# Designing a minibinder against a Streptomyces acyl carrier protein

The starting design is a helical minibinder of 89 residues that lays its first helix across an acyl carrier protein from an unclassified Streptomyces, with some support from its second. All structures and effects on binding here are a structure prediction model's estimates, plausible but never measured.

Target sequence: MTVPRPLTKDELVRILASYGDRSPADVPDRVDSLEVAWVVHTVEERFGVELDLDDAQLTRMVTLDSVLDVLGSAVAAVAVAPDLPGPSAPSSPSALAVPGGERVGDTASGG

Starting binder: MSEKLRVLIKIFNYLQKLLRIELAKGDKDDEELLEEIEEAYDMLLDLYEEVKQSDDEEERKIGKEIIEAFGEFIEELKAEIAERAKKKR

Backbone model:
């Protein structure tokens, strides 16, 4: 179980650079249909999701920024479970346990 | 199913959608569209080369069917482009 991470423009550029076997500095701002297909596939593999983009989303992906916007939003939507069960209220005063994803930080070093 | 075949299938599906969207938008010249169609075909052929080397005969057959289906798809797109060009002169 991993914490959702955002898709960054840096990662997008690196995917395109690797696909075209060129340096990231040489990746143009325009993204064509072949590059879109490859990037979408690569993002699905890296994030472990299936995005199933619709025609409107595919139509928007023409530049680095638009691709990032569409894919970043799609990944975030899929990586977040459909509405968490129960009230996600700021805090239930319940004694519910800490989730297993907690790392260091605010430790309960009182233990 | 092998990862190579899965990639071929995924790319095949997205390219069909993307090329239809570009044709419908009409933002590109016929020449640009034809070039993109040829590049898309080349991309799938490159992916197919890896599937063609699979030691699973069923996977090789599926990959070949995908390439043949895409060939038919792009012929339809090319015919549509040619028909639009006739009307516009």

The middle of the first helix covers a largely hydrophobic patch formed by the target's L34, V36, A37, V40 and L58, with acidic residues nearby. Each variant is built on the reference, the best design up to that point, and compared with it.

## The acidic rim

What do E36→R and A40→R do to the binder's second helix? E36 lies near the target's like-charged D32, hydrogen bonds to the backbone of S33 and rests on L34, which the binder's A40 only grazes. The pair is expected to hurt. The model cannot place this variant with confidence; two long, charged side chains may be too much beside the target's L34.

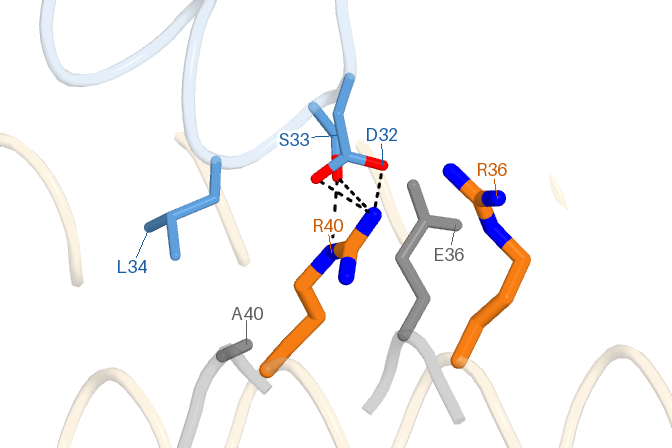
E36→R and A40→R near D32, S33 and L34, with old side chains in gray, new ones in orange and target residues in blue. Dashes in these pictures mark polar contacts in a single prediction; only those that persist from model to model count as bonds in the text.

How does the binder fare with K10→E, E22→Q and E36→A? K10 forms a salt bridge with the target's E44, while E22 and E36 both hydrogen bond to its S33. This variant is far less likely to bind, by the model, and has no reliable pose. Reversing the charge opposite E44 is a plausible cause, though the other replacements also disturb polar contacts.

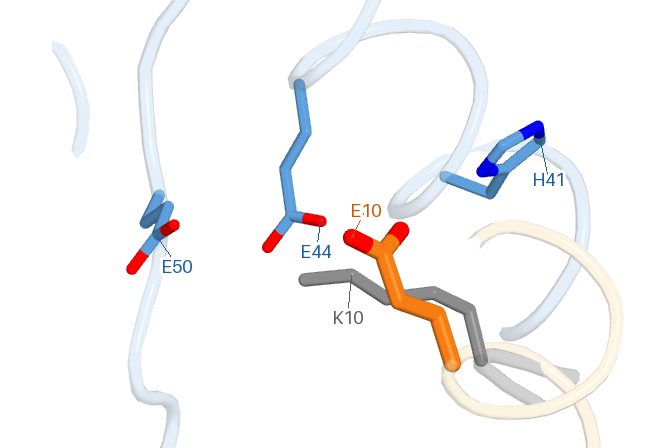
K10→E with the target's H41, E44 and E50.

What about K17→R together with M43→L? K17 leans on the target's L58, and M43 on its W38. The combination is predicted to be beneficial and becomes the reference. R17 keeps the L58 contact and adds a salt bridge to D55 and a hydrogen bond to the L53 backbone, whereas L43 merely brushes the target's Y19. Arginine's broad, hydrogen-donating tip is the likelier source of the gain.

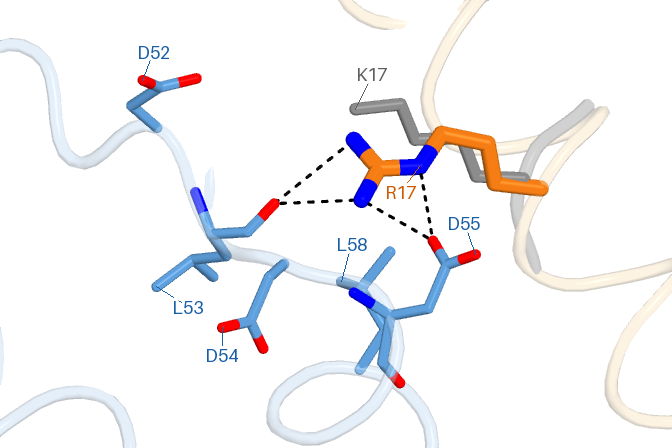
K17→R with the target's L53, D55 and L58.

## Along the first helix and its flank

What follows from L15→I, R17→K and K25→N? L15 sits against the target's L34 and A37, R17 holds L53, D55 and L58, and K25 skims T59 and V62. Together they are expected to hurt. I15 loses A37, K17 keeps only L58, and N25 hardly reaches T59. Lysine retains the charge without reproducing arginine's bonds, which may explain part of the decline.

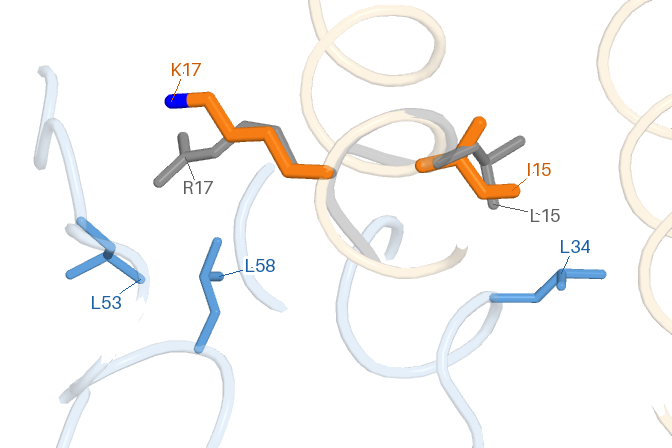
R17→K and L15→I with the target's L34, L53 and L58, the old binder laid onto the new pose.

How do I21→Q and E36→T compare? In the reference, I21 nestles against the target's D55, L58 and T59, and E36 is close to D32. The model rates the variant less likely to bind. Q21 hydrogen bonds to T59 and the D55 backbone, while T36 just grazes L34. Those bonds may not repay the lost hydrophobic packing on L58.

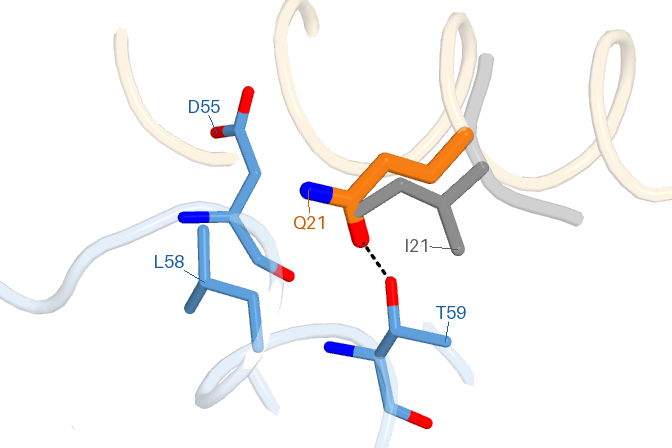
I21→Q with the target's D55, L58 and T59.

What happens with I11→H and R17→K? I11 touches the target's A37, W38 and H41, and R17 bonds to its L53 and D55. The predicted effect is deleterious. H11 keeps the same three neighbors, and the binder's Y14 gains a hydrogen bond to the target's L51 backbone, but K17 again lacks arginine's bonds. That recurring loss is a likely cause, although histidine's polarity could contribute.

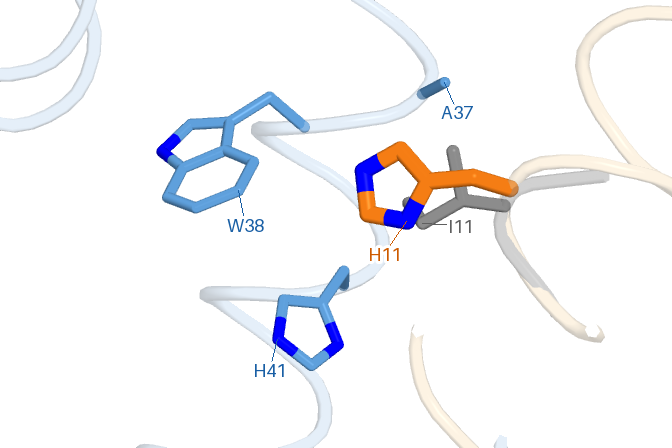
I11→H with the target's A37, W38 and H41.

And I21→M with E36→Y? I21 contacts the target's D55, L58 and T59, while E36 sits by the acidic D32. These replacements are expected to hurt. Y36 packs and hydrogen bonds along the target's D32 to L34, and Y14 again reaches the L51 backbone, yet M21 lets go of T59. With so much gained, the contacts do not readily explain the result.

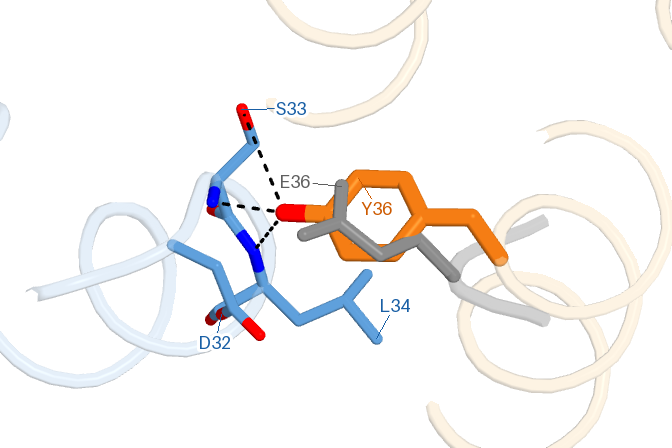
E36→Y with the target's D32, S33 and L34.

What is the effect of V7→S and I11→Q? Both original residues rest on the target's H41, and I11 also on A37 and W38. Binding becomes less likely, by the model. S7 hydrogen bonds to H41, and Q11 bonds to the A37 backbone while still touching A37 and W38. Polar groups presumably cost more to bury here than their bonds return.

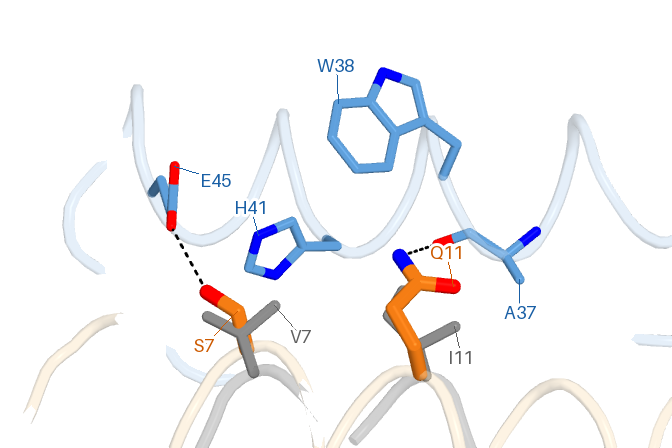
I11→Q and V7→S with the target's A37, W38 and H41.

## The central patch and its surroundings

What does L18→R do alongside E36→Y? L18 lies among the target's S33, V36, A37 and L58, and E36 near D32. The pair is predicted to be strongly deleterious, leaving no trustworthy pose. Since the earlier variant with Y36 suffers less, suspicion falls on R18, which brings a charge into a mostly nonpolar hollow.

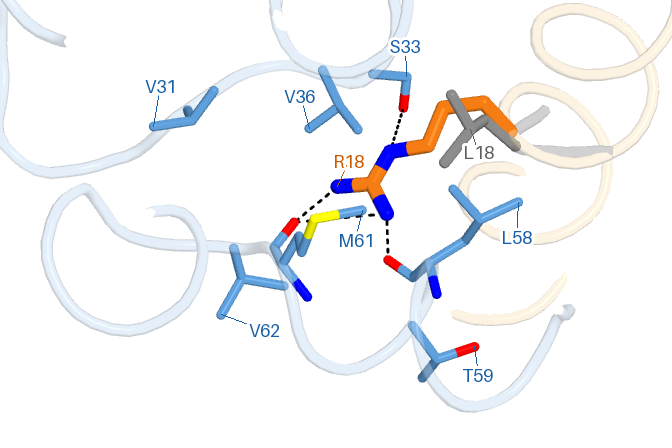
L18→R with the target's S33, V36 and L58.

How about Y14→W with A69→R? Y14 covers the target's A37, V40 and L58 and hydrogen bonds to E44; A69, on the binder's third helix, has no steady contact. This variant is expected to help, and both replacements enter the reference. W14 gives up the hydrogen bond but adds the target's L53 to its packing, while R69 makes no lasting contact. The larger ring probably fills the patch better.

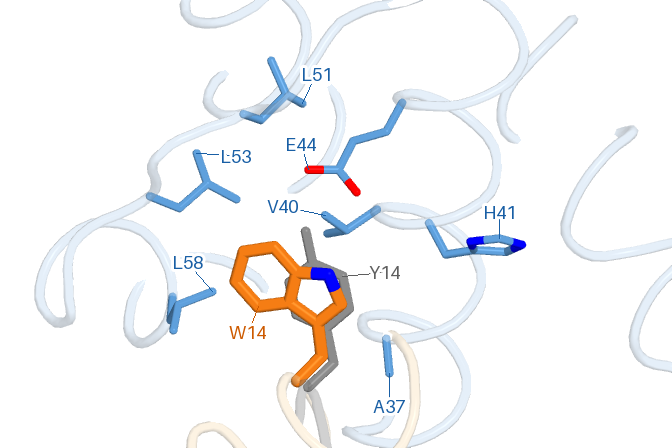
Y14→W with the target's A37, V40, E44, L53 and L58, the old binder laid onto the new pose.

Where do V7→A and W14→N lead? V7 now touches the target's W38 and H41, and W14 spans A37, V40, L53 and L58. By the model, binding is much less likely. A7 retains H41, but N14 scarcely reaches A37 and V40. The binder's I11, K25 and L43 also lose the target's A37, T59 and L34, respectively, suggesting that the big ring steadies the whole interface.

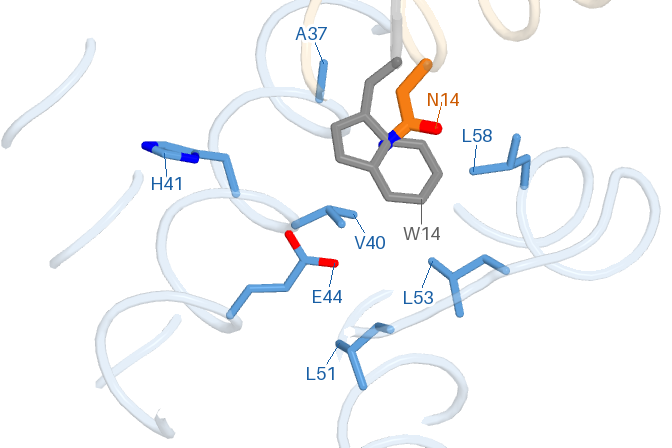
W14→N with the target's A37, V40, L53 and L58.

What comes of L18→D and A40→Q? L18 occupies the hollow between the target's S33, V36, A37 and L58, and the binder's A40 rests on L34. They are expected to hurt badly, and the model finds no convincing placement. Position 18 seems to tolerate neither charge, though crowding by Q40 may share the blame.

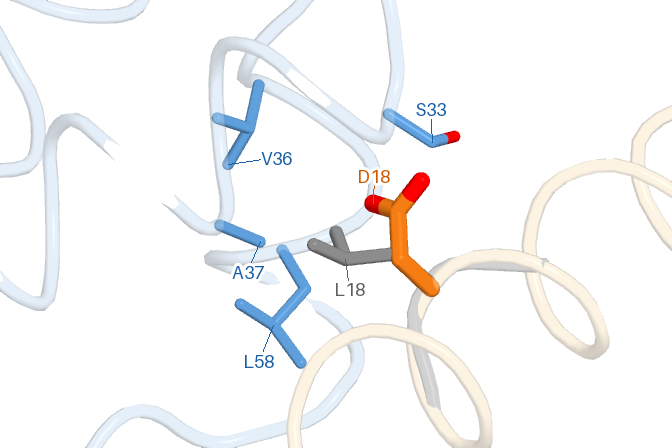
L18→D with the target's S33, V36, A37 and L58, the variant laid onto the earlier design's pose.

What of I21→F and E65→Y? I21 fits against the target's D55, L58 and T59, whereas the binder's E65 has no regular partner on the target. The prediction is strongly deleterious, with the pose left uncertain. A rigid ring may be too bulky at position 21, but an indirect effect of Y65 cannot be excluded.

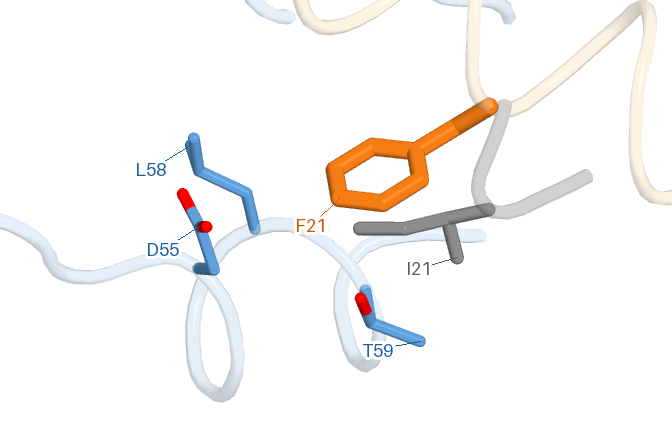
I21→F with the target's D55, L58 and T59.

## Around the target's W38, E45 and D55

How do V7→A, Q16→R and L43→M work together? V7 touches the target's W38 and H41, Q16 has no steady contact, and L43 now rests on Y19 and L34. The variant is more likely to bind, by the model, and takes over as the reference. M43 adds W38, A7 keeps only H41, R16 finds no stable partner, and K25 leaves T59. Methionine's reach may help, perhaps aided by room that alanine frees beside W38.

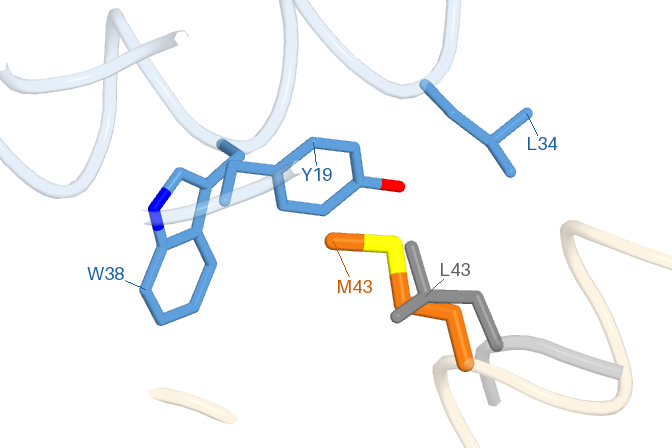
L43→M with the target's Y19, L34 and W38.

What changes with E3→R and F12→Y? E3 faces the target's like-charged E45, and F12 makes no consistent contact. The pair is predicted to be beneficial and is carried forward. The pose shifts, and R3 lies against E45 in a salt bridge, while Y12 stays uninvolved. Turning repulsion into attraction is the likeliest explanation.

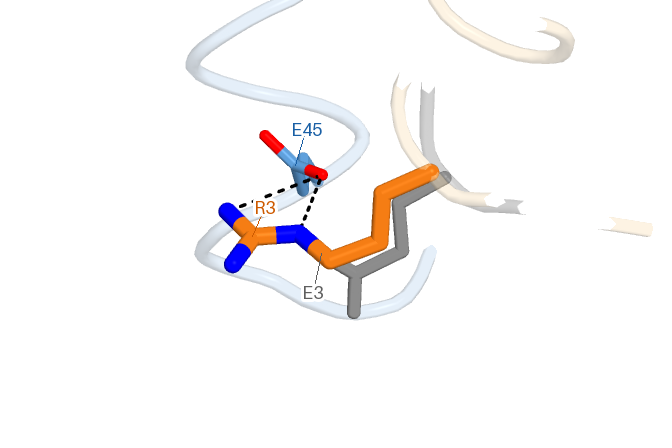
E3→R with the target's E45, the old binder laid onto the new pose.

What do R17→Y and E36→D bring? R17 engages the target's L53, D55 and L58, and E36 now hydrogen bonds to S33 and rests on L34. These are expected to hurt considerably. Y17 only leans on D55, and D36 keeps L34 but trades the S33 bond for a place near the acidic D32. The binder shifts, losing R3's bridge to E45, K10's to E50 and A7's contact with H41, probably because two polar anchors go at once.

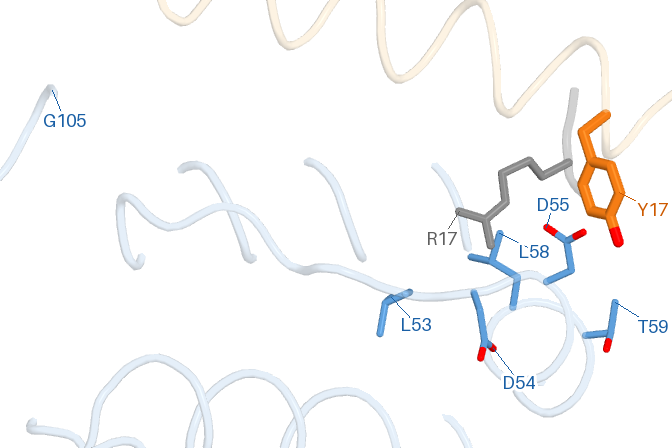
R17→Y with the target's L53, D55 and L58.

## What this target wants

The best design carries E3→R, V7→A, F12→Y, Y14→W, Q16→R, K17→R and A69→R, with methionine restored at position 43. Its modelled interface is confident, and it is predicted to be far more likely to bind than the start.

Final binder: MSRKLRALIKIYNWLRRLLRIELAKGDKDDEELLEEIEEAYDMLLDLYEEVKQSDDEEERKIGKEIIERFGEFIEELKAEIAERAKKKR

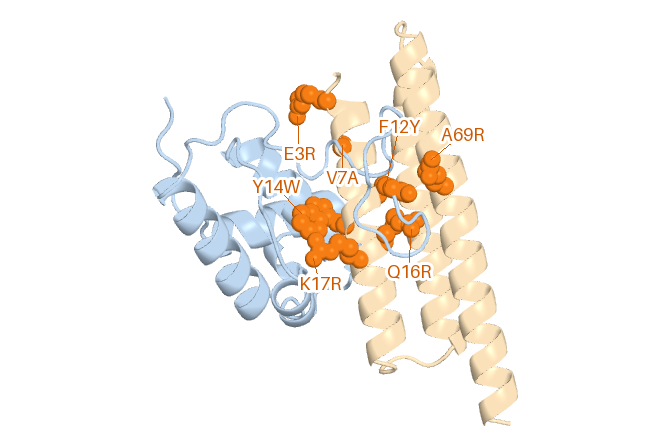
The final complex, with the target in pale blue, the binder in pale orange and side chains that differ from the start as orange spheres.

The predictions favor a hydrophobic stripe on the binder's first helix: tryptophan at 14 over the target's V40 and L53, leucine at 15 and 18, and isoleucine at 11 and 21. From the second helix, a small A40 and a flexible M43 cover the target's L34, with M43 also reaching W38.

Around that stripe, they favor positive charges facing the target's acids: R3 for E45, K10 for E44 and E50, and arginine rather than lysine at 17 for D55 and the L53 backbone. The binder's E22 and E36 supply hydrogen bonds to the target's S33.

Because every variant combines replacements, individual preferences remain inferences. The pattern argues against charge at binder position 18, a small polar residue at 14, an acid at 10, bulk at 21 or 40, and exchanging hydrophobic packing for extra hydrogen bonds.